A binder for this site on a PilZ domain-containing protein from Lysobacter faced a problem of mixed chemistry. The target's strands and neighbouring loops offered greasy side chains to cover, but these lay among charged groups and backbone edges that are costly to bury without a polar partner. All structures and binding effects described here were computed, and none was measured.

Target sequence: MTTEGNETGGRRAPRQAVDVLVPVVNAMTQRAMGLTRDISRGGMKMQVVEPLVDQALYQVRMELPMGEGRLPVEAGAQVVRQQREPDGAVLVGLRFVHLETAHRERLGDWLLASGVDAGTS

Starting minibinder: LEEEKERIRKKGKRIAEKGGESFYANMILIVDVLVDLGDPDSPENPTIEELEEFKRNNIKELKQEGVDPKVVKELDEAMEEFLEILRSQ

A model of the two together, with the target as the first chain:
């Protein structure tokens, strides 16, 4: 085993996701889109209130809980998977394709605080 | 192809500016993703039919979200122009 092969050498490891329920809003319409199931640096899984258009790009906004406050994050995200679960829930996988620098930094800070890419997980 | 990709990206940017601030990022992003997917070196390397589906799906989404029909039409035409360039390759 290399000295940094696990966490510190994570340059080859898949990015970890944080299991979290965060409301997501469509930034263009201000309508609720759903609740996250997990969030990673590269995307998220979300249970949606109504099906999204496959492969379409959405501007999403969420408030990530951090300490006693919240970090606003907006992103351009593409629907890459969508399927109806046996219980009727619609789950959507989204990949982030664009974040403004400040929002990318907030997401990174939130992930670190949540134990992702910080060596605690 | 690189010169044509850049021309289409610029056209997308001009169209996005017509759509207002709340639509700006999404419309630019749609064009940028289409141009990236159409790059023959892209790891996805989609077929023309898949790129056509991408265009249709995003136009559908914008219509559902209430984007000005004139802006949607301009975006649709810009993406179709890019697809025609790809077909001629």
């Amino acid at each position: 085993m290399t000295t940094e092969g696990n966490e510190t050498g994570g340059r080859r490891a898949p990015r970890q996701a944080v299991d979290v329920l965060v409301p997501v809003v469509n930034a263009m319409t201000q309508r609720a889109m759903g609740l996250t199931r997990d969030i990673s640096r590269g995307g998220m899984k979300m249970q949606v209130v109504e099906p999204l258009v496959d492969q379409a790009l959405y501007q999403v906004r969420m408030e990530l809980p951090m300490g006693e406050g919240r970090l606003p994050v907006e992103a351009g995200a593409q629907v890459v998977r969508q399927q109806r679960e046996p219980d009727g829930a619609v789950l959507v996988g989204l990949r982030f394709v664009h974040l403004e620098t400040a929002h990318r930094e907030r997401l990174g800070d939130w992930l670190l605080a949540s134990g992702v890419d910080a060596g605690t997980s | 192809l690189e010169e044509e990709k850049e021309r289409i990206r610029k056209k997308g940017k001009r169209i996005a500016e017509k759509g207002g601030e709340s639509f700006y990022a999404n419309m630019i992003l749609i064009v940028d993703v289409l141009v990236d997917l159409g790059d023959p070196d892209s790891p996805e390397n989609p077929t023309i039919e898949e790129l056509e589906e991408f265009k249709r799906n995003n136009i559908k989404e914008l219509k559902q979200e209430g984007v000005d029909p004139k802006v949607v039409k301009e975006l649709d035409e810009a993406m179709e122009e890019f697809l025609e360039i790809l077909r001629s390759q």

The binder met the target through its second and third helices. Each candidate carried replacements in the binder and was compared with the template, the best design up to that point.

## Candidate 1

Leu29→Arg + Asn57→Leu altered both helices. Leu29 had rested against target Leu57, Gly76, Val97 and His98, while Asn57 touched target Val53 and hydrogen-bonded to the backbone of target Asp54. The candidate scored far below the template, with no reliable bound structure. Charge in a greasy patch or the loss of a backbone partner could have been responsible.

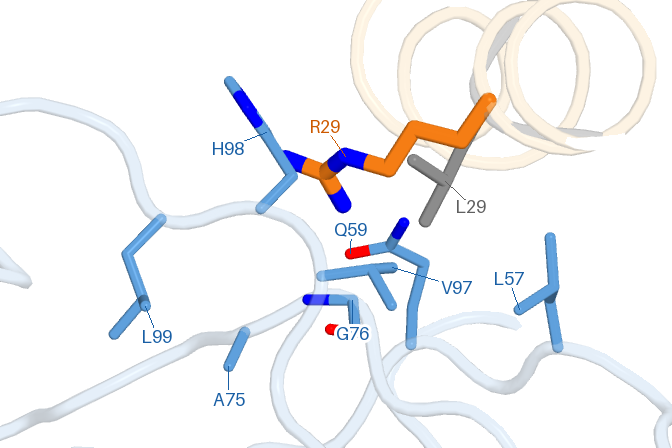
Leu29→Arg is overlaid on the earlier pose near target Leu57, Val97 and His98, with the old side chain gray, the new one orange and target residues blue. These views use one predicted model apiece and draw its polar contacts as dashes; the description keeps to bonds found in a majority of the models.

## Candidate 2

In Phe54→Leu + Glu65→Ser, the original phenylalanine only grazed target Gln55, Leu57 and Gln78. Glu65 hydrogen-bonded to target Asn26 and lay against target Met28 and Thr29. Predicted affinity was much lower, and the binder found no dependable placement. Serine was probably too short to reach those partners, though Leu54 may also have contributed.

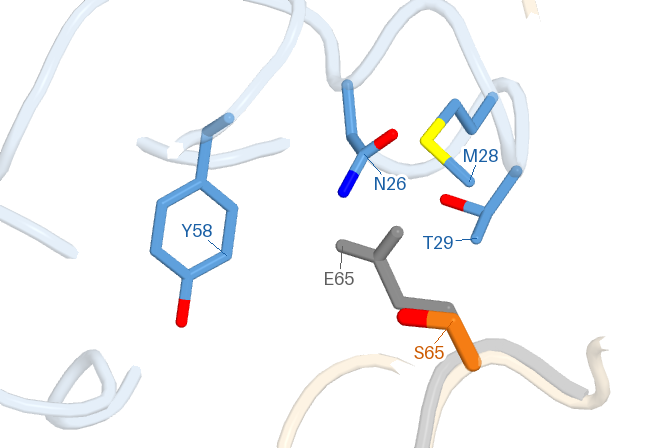
Glu65→Ser is overlaid on the earlier pose beside target Asn26, Met28 and Thr29.

## Candidate 3

Ile28→Val + Gln64→Asn shortened two side chains. Ile28 had no consistent target contact, and Gln64 just brushed target Val53. The modelled interface improved, and this became the template. The new residues were no more engaged than the old, but binder Glu61 gained a hydrogen bond to target Tyr58, and binder Lys60 left target Val53. Any benefit seemed indirect.

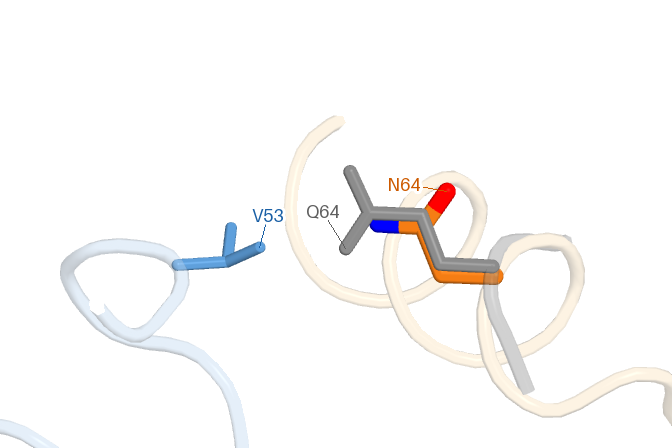
Gln64→Asn is shown beside target Val53.

## Candidate 4

Ser22→Ala + Ala25→Lys changed two second-helix residues that lacked steady target contacts. Computed binding went up, and both replacements were carried forward. Ala22 settled against target Ala27 and Met28, Lys25 formed a salt bridge with target Glu100, and binder Asn26 gained a hydrogen bond to target Gln59. Added nonpolar contact and charge pairing were both plausible causes.

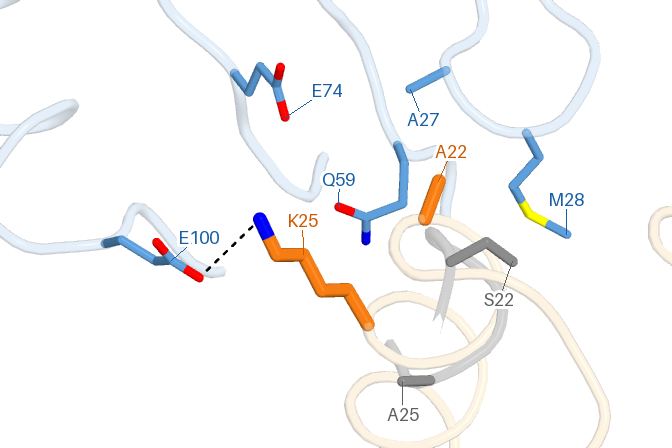
Ser22→Ala + Ala25→Lys is shown near target Ala27, Met28 and Glu100, with the old binder overlaid on the new pose.

## Candidate 5

Val33→Leu + Phe54→Ser enlarged one side chain and shrank another, both of which now pressed on target Leu57. The modelled interface deteriorated sharply, leaving no trustworthy pose. Leucine may have crowded the target residue, or serine may have left it uncovered.

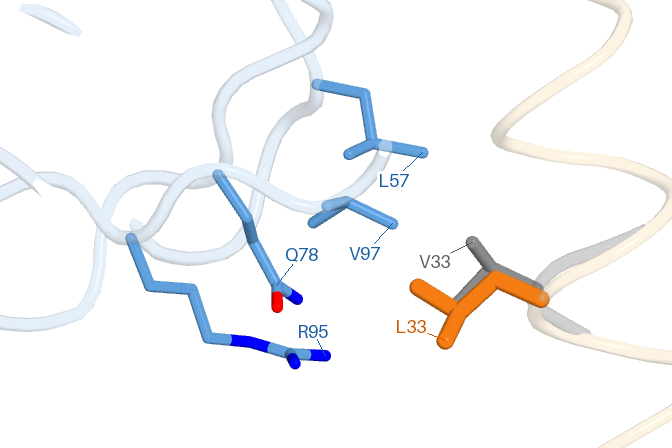
Val33→Leu is overlaid on the earlier pose near target Leu57 and Val97.

## Candidate 6

Phe54→Trp, made alone, enlarged the ring lying against target Leu57. It was predicted to weaken binding greatly, and no convincing complex emerged. Aromatic character was evidently insufficient, perhaps because the larger indole did not fit.

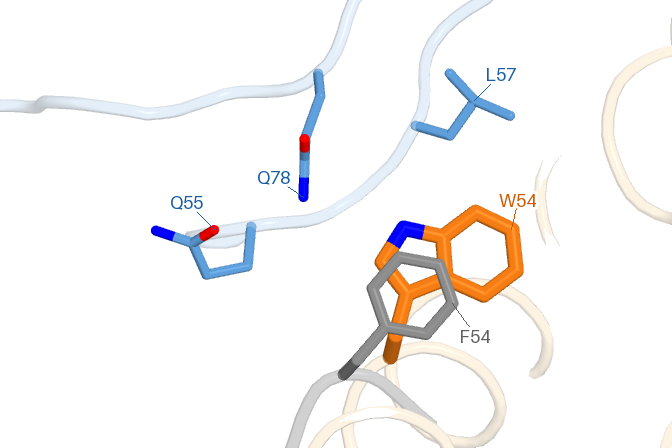
Phe54→Trp is shown with target Gln55, Leu57 and Gln78.

## Candidate 7

Asn26→Ser shortened a binder residue that touched target Met28 and hydrogen-bonded to target Gln59. Predicted affinity was lower. Serine still contacted both residues but made no hydrogen bond, suggesting that the amide's reach or geometry had been useful.

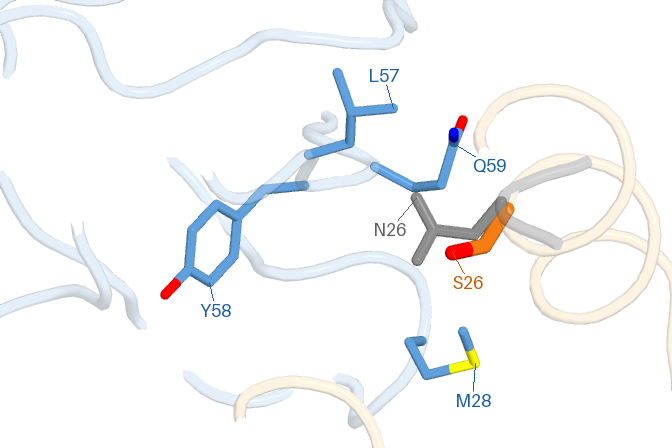
Asn26→Ser is shown with target Met28 and Gln59.

## Candidate 8

Leu29→Phe + Glu61→Arg combined a larger hydrophobe with a charge reversal. Leu29 occupied the patch around target Leu57 and Val97, while Glu61 lay across target Val53, Ala56 and Tyr58, hydrogen-bonding to the tyrosine. Computed binding went down. Both new residues kept their neighbours, but Arg61 bonded to the backbone of target Leu57 instead, and binder Asn26 lost its bond to target Gln59. These contacts did not reveal which replacement was costly.

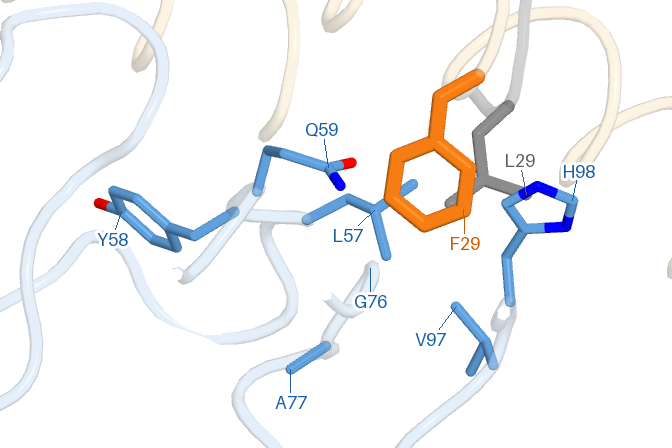
Leu29→Phe is shown among target Leu57, Gly76, Val97 and His98.

## Candidate 9

Leu29→Lys + Val33→Ala changed two residues that covered target Leu57, with Leu29 also reaching target Val97 and His98. The pair scored far below the template and could not be placed reliably. Either burying an amine or removing nonpolar bulk could have undermined this patch.

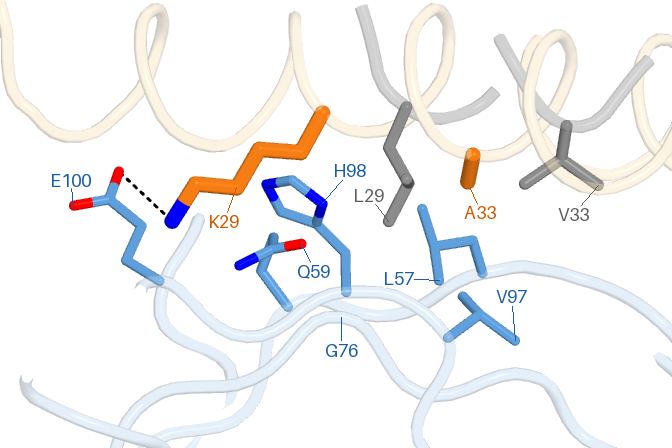
Leu29→Lys + Val33→Ala is shown near target Leu57, Val97 and His98.

## Candidate 10

Asn26→Leu + Glu44→Ser replaced the binder's partner for target Met28 and Gln59, along with a loop residue that had no regular target contact. Predicted affinity was far lower. Leu26 touched target Leu57 instead, Ser44 stayed uninvolved, and binder Val33 picked up target Val97. As with serine, losing the amide at position 26 was a likely cost, although the loop change was not tested separately.

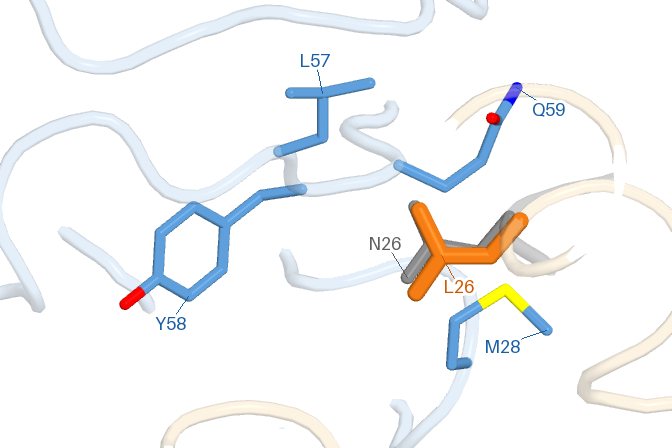
Asn26→Leu is shown with target Met28, Leu57 and Gln59.

## Candidate 11

Phe54→His exchanged the phenyl ring on target Leu57 for a smaller, polar ring. Computed binding fell steeply, and the model gave no credible pose. Imidazole was presumably a poorer cover for a leucine.

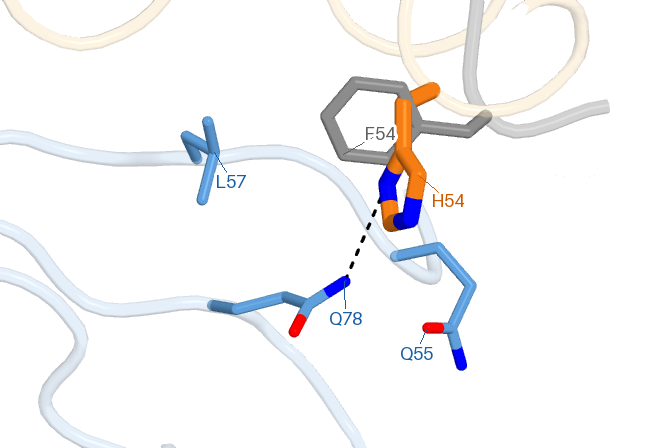
Phe54→His is shown with target Gln55, Leu57 and Gln78.

## Candidate 12

Met27→Asn + Phe54→Trp altered a methionine that skimmed target Met28 and the ring on target Leu57. The candidate scored far below the template, without a well-defined complex. Tryptophan alone had done the same, so Asn27 offered no evident rescue.

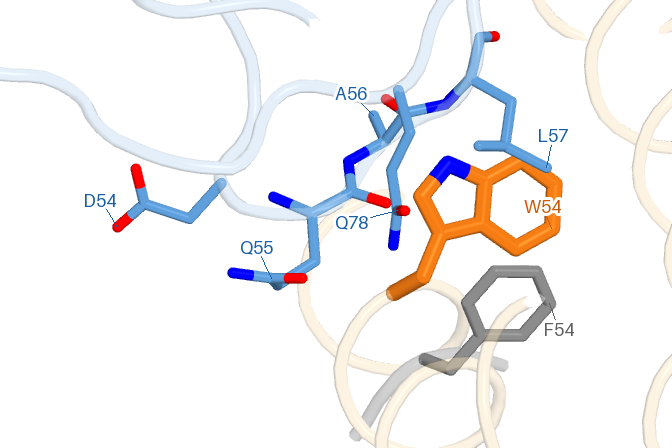
Phe54→Trp is shown near target Gln55, Ala56, Leu57 and Gln78.

## Candidate 13

Leu29→Ile + Glu65→Asp preserved the chemical class of both residues. Leu29 sat against target Leu57, Val97 and His98, and Glu65 bonded to target Asn26. The pair was predicted to weaken binding severely, and the pose became uncertain. Shape or reach probably mattered, since isoleucine branches nearer the backbone and aspartate is one carbon shorter.

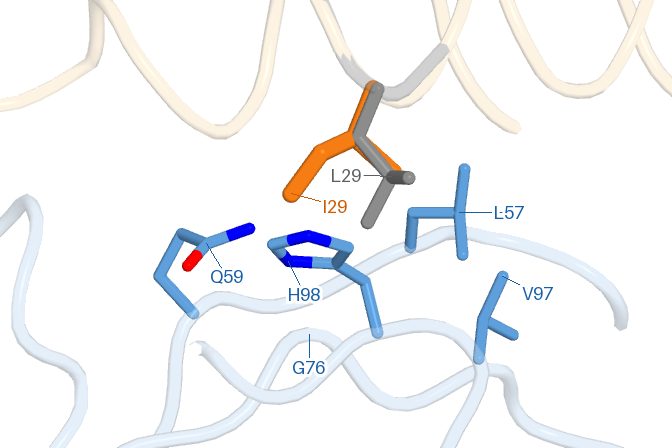
Leu29→Ile is overlaid on the earlier pose near target Leu57, Val97 and His98.

## Candidate 14

Leu62→Trp + Glu65→His introduced two rings. Leu62 had made glancing contact with target Met28, while Glu65 engaged target Asn26, Met28 and Thr29. The modelled interface deteriorated badly, and no reliable arrangement remained. Crowding near that target loop or loss of the carboxylate could explain this.

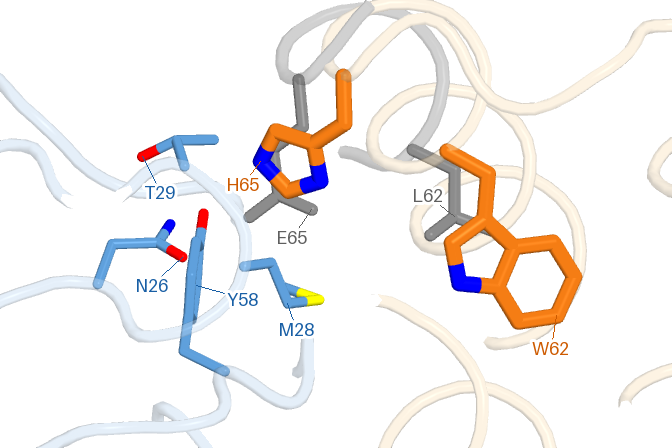
Leu62→Trp + Glu65→His is shown near target Asn26, Met28 and Thr29.

## Candidate 15

Phe54→Met substituted a flexible nonpolar chain for the ring against target Leu57. Predicted affinity was much lower, with no secure placement. Together with the tryptophan and histidine results, this suggested a need for the phenyl ring's particular shape, possibly also to support the binder's own helices.

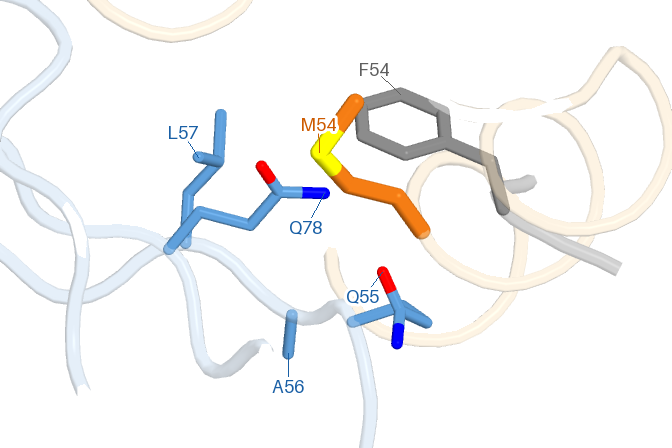
Phe54→Met is shown with target Gln55, Ala56, Leu57 and Gln78.

## Candidate 16

Glu61→Met removed the charge from a residue that spanned target Val53, Ala56 and Tyr58 and hydrogen-bonded to the tyrosine. Computed binding went up markedly, making this the new template. Methionine kept the same neighbours without the hydrogen bond, and binder Asn26 lost contact with target Gln59. This largely nonpolar surface probably suited a neutral chain better than a carboxylate, which must shed water to lie there.

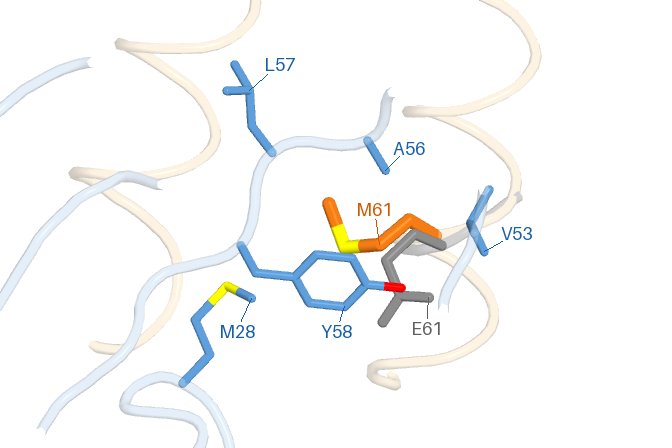
Glu61→Met is shown against target Val53, Ala56 and Tyr58.

## Candidate 17

Leu29→Val + Phe54→His reduced two side chains on target Leu57, of which Leu29 also touched target Val97 and His98. The candidate scored below the template. Val29 no longer reached target Val97, His54 merely grazed target Gln78, and binder Lys25 gained contact with target Gln59. Thinner hydrophobic cover was the likely cost. The contacts did not explain why a pose survived here when His54 alone, on the previous template, had given none.

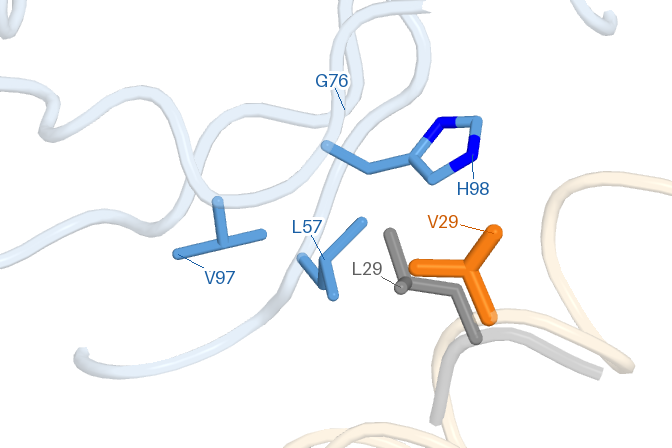
Leu29→Val is shown with target Leu57, Val97 and His98.

## The resulting design

Candidate 16 was the best overall, combining Ser22→Ala, Ala25→Lys, Ile28→Val, Gln64→Asn and Glu61→Met. Its interface was modelled with confidence, and its predicted affinity was far higher than the starting design's.

Final sequence: LEEEKERIRKKGKRIAEKGGEAFYKNMVLIVDVLVDLGDPDSPENPTIEELEEFKRNNIKMLKNEGVDPKVVKELDEAMEEFLEILRSQ

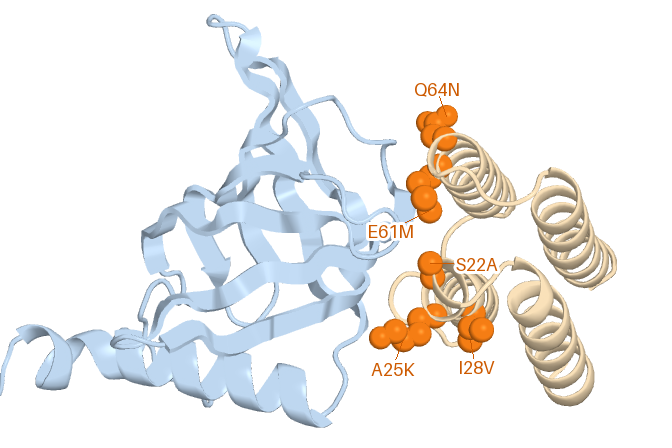
The final complex is shown with the target pale blue, the binder pale orange and the changed side chains as orange spheres.

The predictions favored a hydrophobic cluster around target Leu57, formed by binder Leu29, Ile30, Val33 and Phe54. The clearest single gain came from nonpolar methionine at binder position 61, over target Val53, Ala56 and Tyr58.

Polar residues bordered these patches. Binder Asn26 and Asn58 hydrogen-bonded to the backbone of target Leu57, binder Asn57 to that of target Asp54, and binder Glu65 to target Asn26. Binder Lys25 finally paired with target Glu74 rather than Glu100, suggesting that a positive charge suited this acidic edge.

The predictions argued against exchanging binder Phe54, even for another ring or hydrophobe, and against shortening binder Asn26. They also favored keeping binder Leu29 uncharged and unaltered in shape, and retaining the long acidic chain of binder Glu65, although those two positions were changed only in pairs with other replacements.